Binder design case study: a two-helix minibinder against a DUF1640 domain-containing protein

The target is a DUF1640 domain-containing protein from Herbaspirillum.

Target sequence: MATTLFDTHEYVKRLEAAGIPRDQAEAHATGLAEAMNSELVTKSDLNAFRAEVSNNFASVATSFAEVRGQFELLKWMLGFMLAGTVGILFKIFH

Starting binder, 93 residues: HHHKEKLKKKLIKIIKIQISLLYLIDEAEKSIEKFEAIIEKGKPAIEEDPDAAEDVAEEVEEAIEEVLEKSKEVLKLLKEAMKEKFGIELEIA

Here is the predicted structure of the unmutated complex.
Amino acid sequence: MATTLFDTHEYVKRLEAAGIPRDQAEAHATGLAEAMNSELVTKSDLNAFRAEVSNNFASVATSFAEVRGQFELLKWMLGFMLAGTVGILFKIFH
Amino acid sequence: HHHKEKLKKKLIKIIKIQISLLYLIDEAEKSIEKFEAIIEKGKPAIEEDPDAAEDVAEEVEEAIEEVLEKSKEVLKLLKEAMKEKFGIELEIA
Repeated sequence: MATTLFDTHEYVKRLEAAGIPRDQAEAHATGLAEAMNSELVTKSDLNAFRAEVSNNFASVATSFAEVRGQFELLKWMLGFMLAGTVGILFKIFH
Repeated sequence: HHHKEKLKKKLIKIIKIQISLLYLIDEAEKSIEKFEAIIEKGKPAIEEDPDAAEDVAEEVEEAIEEVLEKSKEVLKLLKEAMKEKFGIELEIA
């Protein structure tokens, strides 16, 4: 998967061309690959966390947008009810 | 006489509650708009400077708490208003 960003086979060949014995070249390539893989896993963990946070914020935003819509409807209903209540009071008073 | 005056006092009380409800609902809506503004501003701020993530998260948490607090105030007063309206309906009927 993404661990193939670093081609250890190619790296070993380059080290051998420079005069490094194959066993030593393989040890270097393995160590570097492990370091790069550990860094990639760390970045993957960070990206997964960021996605989870973003999804949670989106869910809250959707819920709040729905609540705002309900508040708008409730405001209109209360406006009509208030006018009715005032009308009844006015009739009793006058 | 006494019956009519008692009804007038109850109607005035419900009017005050209804006015307070309209005010609290408007305040709750404003808190939601503030939350939405924080989200819209915070997303590009984090992309430009990832170190801003903690400050944006704190603002978002505070905005969420404000929305929940204002919404609870609306629900509490709405419940009181329904009790008063139900009492008035029983007396009129």

Every structure, contact and change in ranking described here is computed, and none has been measured.

The first round takes the starting design as the template and makes one replacement, lysine 85 to isoleucine, near the end of the binder's second helix. Predicted affinity is essentially unchanged, so the template stays as it is. Lys85 lies against the target's Met81 in the model, while Ile85 makes only marginal contact with it. The likely reading is that this contact contributes little, whether the side chain is charged or greasy.

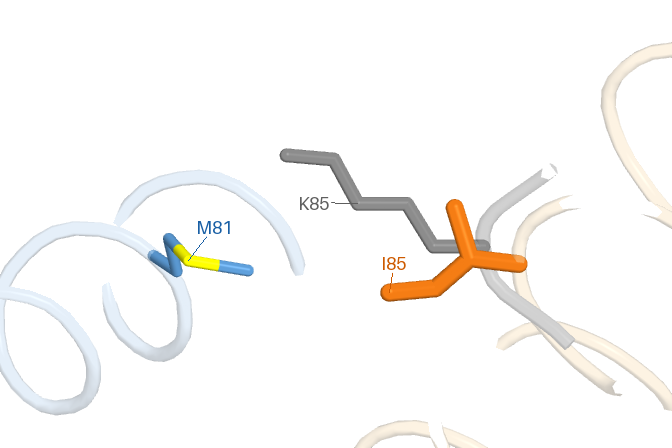
Close-up of lysine 85 to isoleucine beside the target's Met81, with the old side chain in gray, the new one in orange and the target in blue. Here and below, any dashes link polar atoms that lie close in one sampled model; some don't hold up in repeat predictions, and the text doesn't count them.

The next round combines four replacements: leucine 21 to phenylalanine, isoleucine 32 to glutamate, valine 60 to tryptophan and lysine 85 to tyrosine. The calculation strongly disfavors the set, and the template is kept. In the template, Ile32 sits in the first helix among the target's Phe64, Val67, Arg68 and Phe71, Leu21 meets Leu78, and Val60, in the second helix, meets Phe57. The new complex is not placed reliably, so its contacts cannot be read. A charged glutamate in Ile32's largely apolar surroundings is one plausible problem, but the four changes are not separated.

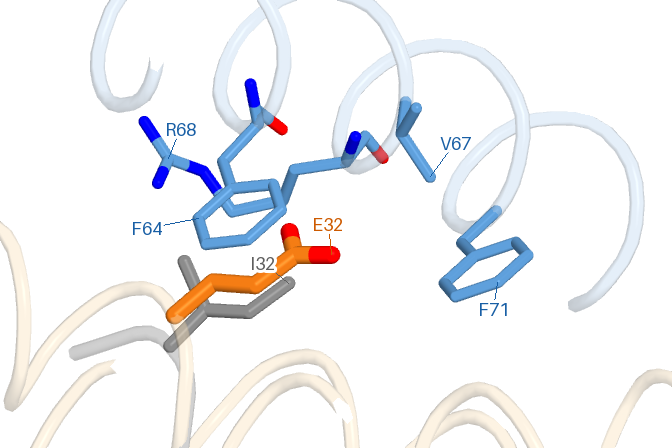
Close-up of isoleucine 32 to glutamate, with the target's Phe64, Val67, Arg68 and Phe71.

Another four replacements follow: leucine 22 to lysine, aspartate 26 to serine, glutamate 29 to aspartate and isoleucine 64 to methionine. The variant ranks far worse, and the template does not change. In the template, Asp26 and Glu29 both form salt bridges with the target's Lys75, Leu22 rests on Lys75 and Leu78, and Ile64 touches Val60 and Phe64. Once more the model finds no dependable arrangement. Serine cannot replace aspartate's charge, and Lys22 brings a positive charge close to Lys75, so weaker charge pairing is a reasonable suspicion, though not a proven cause.

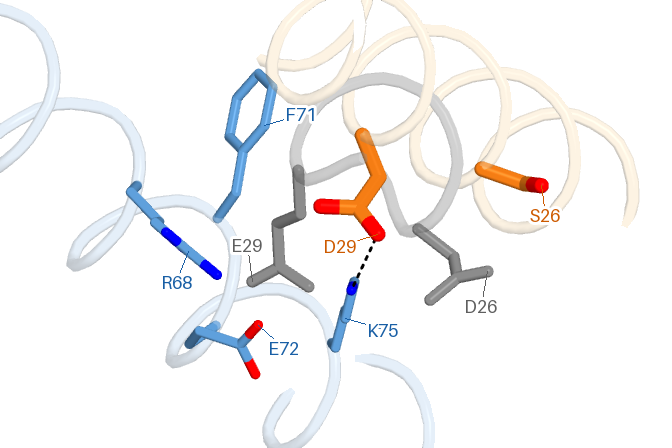
Close-up of glutamate 29 to aspartate and aspartate 26 to serine, with the target's Arg68, Phe71, Glu72 and Lys75.

Isoleucine 25 to tyrosine is tested alone. It is predicted to bind far worse, and the template stands. Ile25 is in the middle of the first helix, in contact with the target's Phe71, Leu74 and Lys75. With tyrosine there, the pose is no longer trustworthy. Because nothing else changes, the predicted loss belongs to this position; tyrosine is larger and more polar than isoleucine, and probably suits this apolar contact less well.

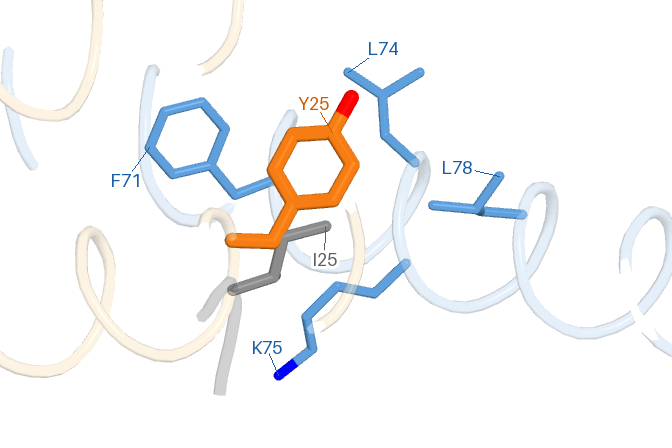
Close-up of isoleucine 25 to tyrosine, with the target's Phe71, Leu74, Lys75 and Leu78.

Isoleucine 14 to leucine, also a single replacement, ranks better than the template and is carried forward. Ile14, in the first helix, only grazes the target's Thr85, whereas Leu14 settles against it. The two side chains are equally greasy and have the same number of atoms, so the gain probably comes from the different branching, which lets leucine reach this neighbor.

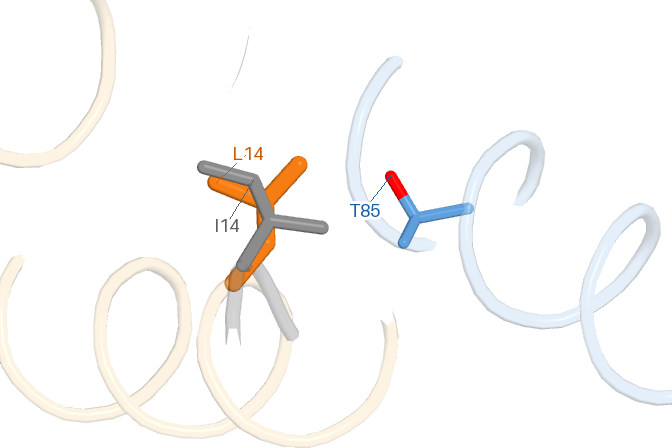
Close-up of isoleucine 14 to leucine beside the target's Thr85.

On this new template, four replacements arrive together: isoleucine 15 to arginine, leucine 22 to isoleucine, glutamate 33 to arginine and glutamate 36 to asparagine. Predicted affinity decreases, and the template is retained. Ile15 touches the target's Leu82, Thr85 and Val86; Arg15 keeps Leu82 and gains Leu89 but loses the other two. Ile22 holds the same neighbors as Leu22, Lys75 and Leu78. Glu36 gives up a salt bridge with Arg68, as Asn36 merely brushes Ala61, and Arg33 makes no lasting contact. The missing negative charge opposite Arg68 is a likely contributor, but the set cannot be divided.

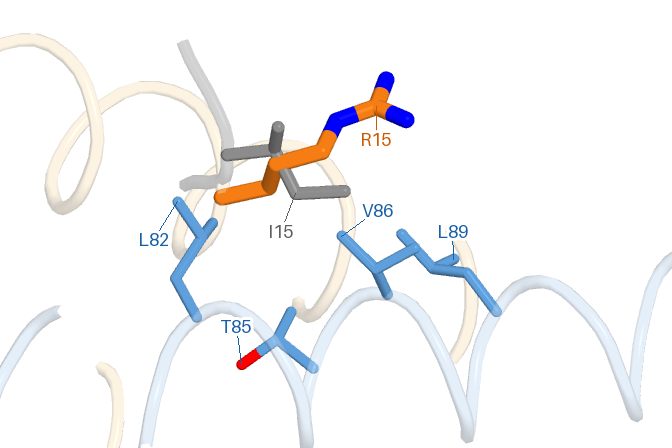
Close-up of isoleucine 15 to arginine, with the target's Leu82, Thr85, Val86 and Leu89.

Leucine 7 to phenylalanine and leucine 11 to methionine, both near the start of the first helix, are then paired. The pair is predicted to weaken binding, and neither change is kept. The direct contacts do not explain why: Phe7 still lies on the target's Ile92, and Met11 keeps Ile88 and Leu89 while adding Thr85. The losses appear next door, where the binder's Ile12 leaves Leu89 and Leu14 leaves Thr85. The larger Phe7 may disturb the local fit, but that is only an inference.

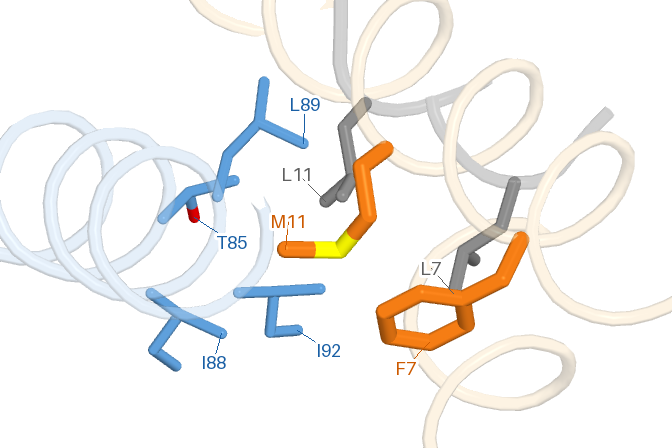
Close-up of leucine 11 to methionine and leucine 7 to phenylalanine, with the target's Thr85, Ile88, Leu89 and Ile92.

Isoleucine 32 to glutamate returns, now with glutamate 33 to lysine. The calculation disfavors this pair by a wide margin, and the template remains. This time the contacts can be read. Glu32 forms a salt bridge with the target's Arg68 and still touches Phe64, but it loses Val67 and Phe71. Lys33 makes no steady contact where Glu33 had slightly touched Arg68. One new salt bridge apparently does not repay the lost greasy contact, although the lysine may also share the blame.

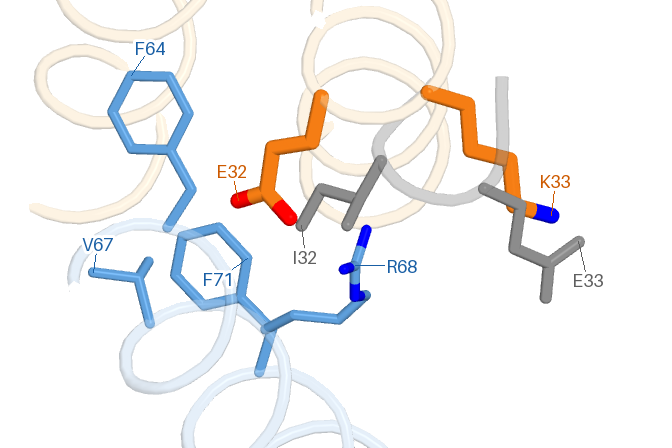
Close-up of isoleucine 32 to glutamate and glutamate 33 to lysine, with the target's Phe64, Val67, Arg68 and Phe71.

Alanine 28 to valine is made by itself, in the first helix. It ranks worse, and alanine stays in the template. Both side chains touch the target's Phe71, so the direct contact offers no explanation. Around it, Pro50, Ser71 and Val74 of the binder gain contacts, while Lys8 and Ile12 lose Leu89 and Glu29 loses Phe71. Valine's extra bulk may shift the helix slightly, at a net cost.

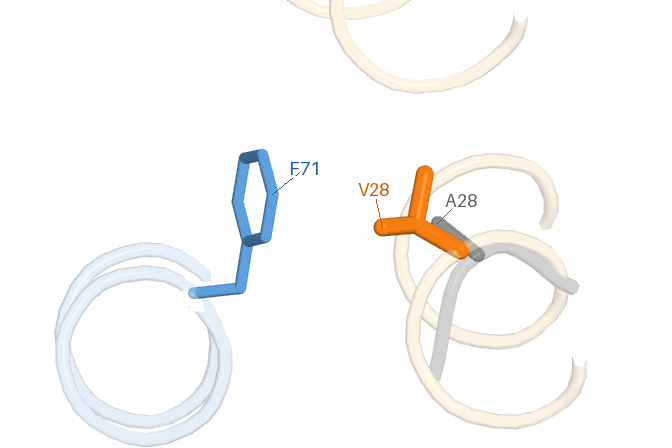
Close-up of alanine 28 to valine beside the target's Phe71.

Four replacements come next: lysine 4 to methionine, isoleucine 25 to tryptophan, phenylalanine 35 to tyrosine and proline 50 to aspartate. The variant is predicted to bind far worse, and the template is unchanged. Lys4 had hydrogen-bonded to the backbone of the target's Ile92, Ile25 had covered Phe71, Leu74 and Lys75, and Phe35 had met Val60, Ala61 and Phe64; Pro50 had no steady contact. The new pose is unreliable. Methionine's side chain cannot donate the hydrogen bond that lysine's can, and tryptophan is much bulkier than isoleucine, but no single culprit can be named.

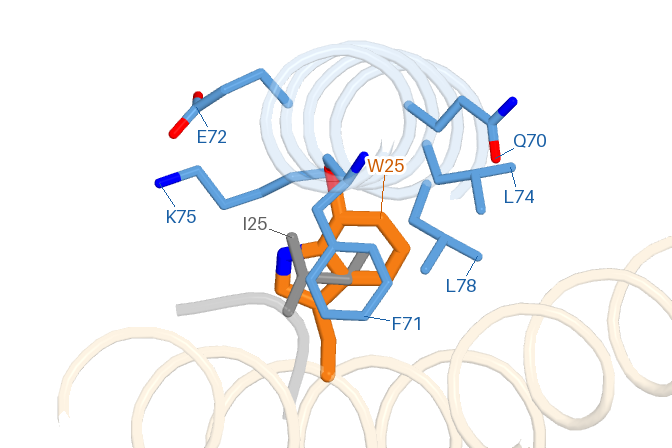
Close-up of isoleucine 25 to tryptophan, with the target's Gln70, Phe71, Glu72, Leu74, Lys75 and Leu78.

The following set is glutamate 33 to aspartate, phenylalanine 35 to leucine, alanine 57 to tyrosine and isoleucine 92 to leucine. It ranks better, and all four changes enter the template. Asp33 forms a salt bridge with the target's Arg68, which Glu33 had hardly met. Leu35 keeps Phe64 but gives up Val60 and Ala61. Tyr57, in the second helix, lies on the target's Phe57, where Ala57 reached nothing; residue 92 stays clear of the target. The binder's Ile39, Lys43 and Ile46 also gain contacts. The new charge pair and the added aromatic contact probably outweigh what Leu35 gives up, but their shares are unknown.

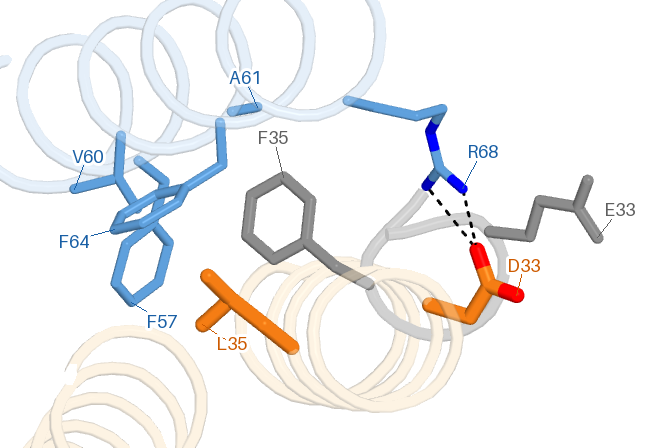
Close-up of phenylalanine 35 to leucine and glutamate 33 to aspartate, with the target's Phe57, Val60, Ala61, Phe64 and Arg68.

Leucine 21 to alanine and isoleucine 39 to leucine are made together, both in the first helix. The pair is predicted to strengthen binding, and both join the template. Ala21 nearly loses touch with the target's Leu78. Leu39 keeps Phe57 and Val60 and adds Ala61, while Leu35 regains Val60 and Lys43 hydrogen-bonds to Ser54. The broader greasy contact at residue 39 is the likelier source of the gain, though the pair was never split.

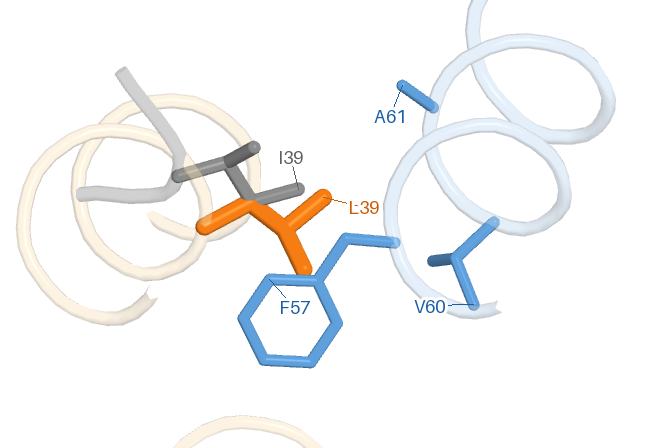
Close-up of isoleucine 39 to leucine, with the target's Phe57, Val60 and Ala61.

Leucine 14 to phenylalanine, alanine 28 to tryptophan, isoleucine 64 to phenylalanine and serine 71 to methionine form the next set. Predicted affinity drops sharply, and the template holds. Several contacts actually grow: Phe14 adds the target's Met81 to Thr85, and Trp28 adds Val67 and Arg68 to Phe71. Phe64 of the binder keeps the target's Phe64 but loses Val60, and Met71 trades a slight touch on Phe71 for one on Val67. Elsewhere Lys4 loses Ile92 entirely. So much added bulk may push the helices out of register with the target, an inference that covers the set and not any one member.

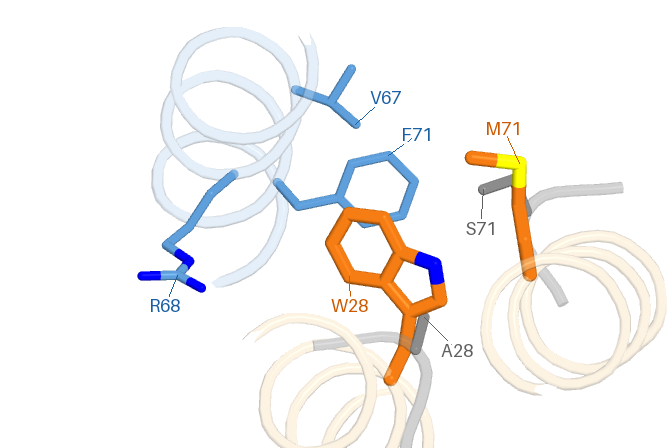
Close-up of alanine 28 to tryptophan and serine 71 to methionine, with the target's Val67, Arg68 and Phe71.

Alanine 28 to valine is tried again, this time with leucine 7 to isoleucine. The pair ranks level with the template, which is left alone. Val28 touches the target's Phe71 as Ala28 does, while Ile7 makes only slight contact with Ile92, which Leu7 had covered. Small gains and losses nearby accompany this. Valine alone ranked worse on an earlier template; the contacts do not show whether the changed background or Ile7 accounts for the difference.

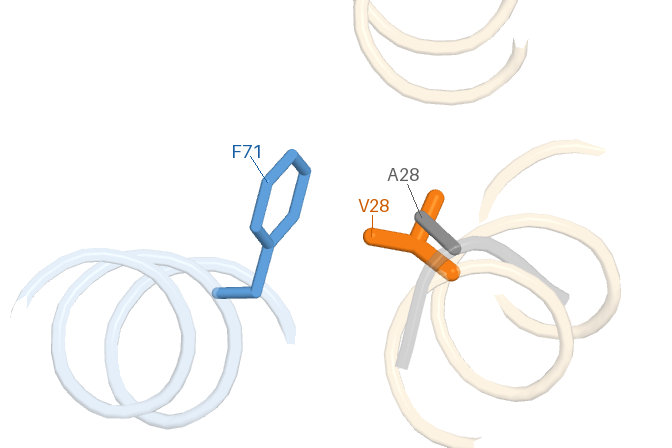
Close-up of alanine 28 to valine beside the target's Phe71.

Glutamate 89 to aspartate, near the end of the second helix, leaves predicted affinity about where it was, and the template is not altered. Neither side chain has a steady contact with the target, and the charge is the same, so a neutral result is unsurprising.

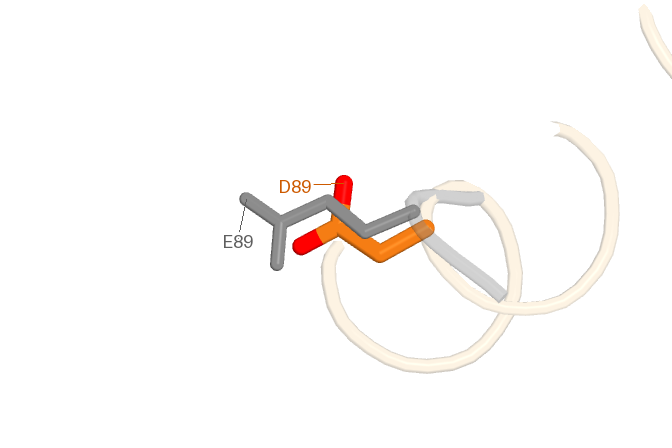
Close-up of glutamate 89 to aspartate, with no target residue near enough to be drawn.

Aspartate 26 to asparagine is a single replacement in the first helix. The calculation rates it as neutral, and aspartate is kept. In the current template Asp26 only skims the target's Lys75, while Asn26 hydrogen-bonds to it. Asparagine gives up the negative charge, which may offset the new bond.

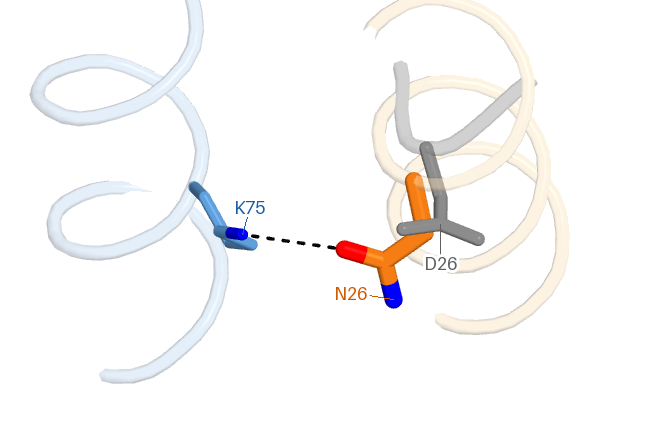
Close-up of aspartate 26 to asparagine beside the target's Lys75.

The best design overall is therefore the template from the round that introduced Ala21 and Leu39. It carries seven replacements, and its predicted affinity is far higher than that of the starting design.

Final binder: HHHKEKLKKKLIKLIKIQISALYLIDEAEKSIDKLEAILEKGKPAIEEDPDAAEDVYEEVEEAIEEVLEKSKEVLKLLKEAMKEKFGIELELA

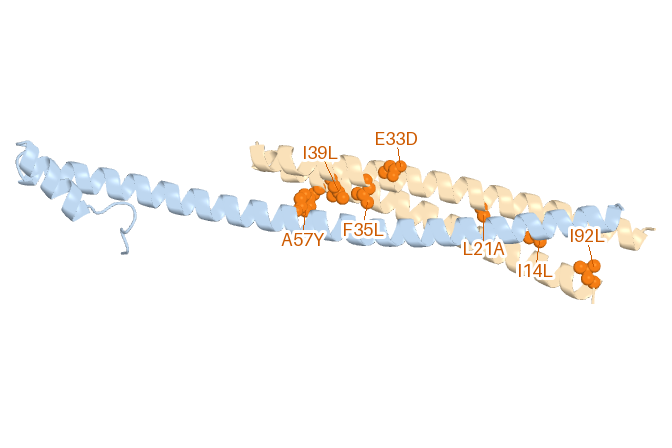
The whole final complex, with the target in pale blue, the binder in pale orange and the side chains that differ from the start as orange spheres.

What this target wants, according to the predictions, is a long greasy stripe along the binder's first helix, flanked by well-placed charges. Leu11, Leu14, Ile15, Leu22, Ile25, Ile32, Leu35 and Leu39 carry most of it, covering target residues from Phe57 to Leu89. The clearest single-change evidence is at 14, where leucine is favored over isoleucine, and at 25, where tyrosine is strongly disfavored; tryptophan at 25 also failed, but in a mixed set. Glutamate at 32 ranked far worse both times, always with other changes. Leucine at 35 and 39 appears only in sets that ranked better.

The charges should answer the target's Arg68 and Lys75. Acidic residues at 33 and 36 face Arg68, and Glu29 faces Lys75; basic residues at 33 appeared only in sets that ranked worse. Asp26 seems less critical, since asparagine does equally well there. Lys4 holds the far end through Ile92.

On the second helix, Tyr57 offers an aromatic face to the target's Phe57, with Val60 and Ile64 as modest greasy neighbors. Larger side chains at 60 and 64 came only in sets that ranked far worse, so bulk there is a risk, not a proven fault. Position 28 is best kept small: tryptophan appeared in a poor set, and valine was at best neutral. Positions 85 and 89 tolerate the conservative or greasy single changes tried, and offer little to gain.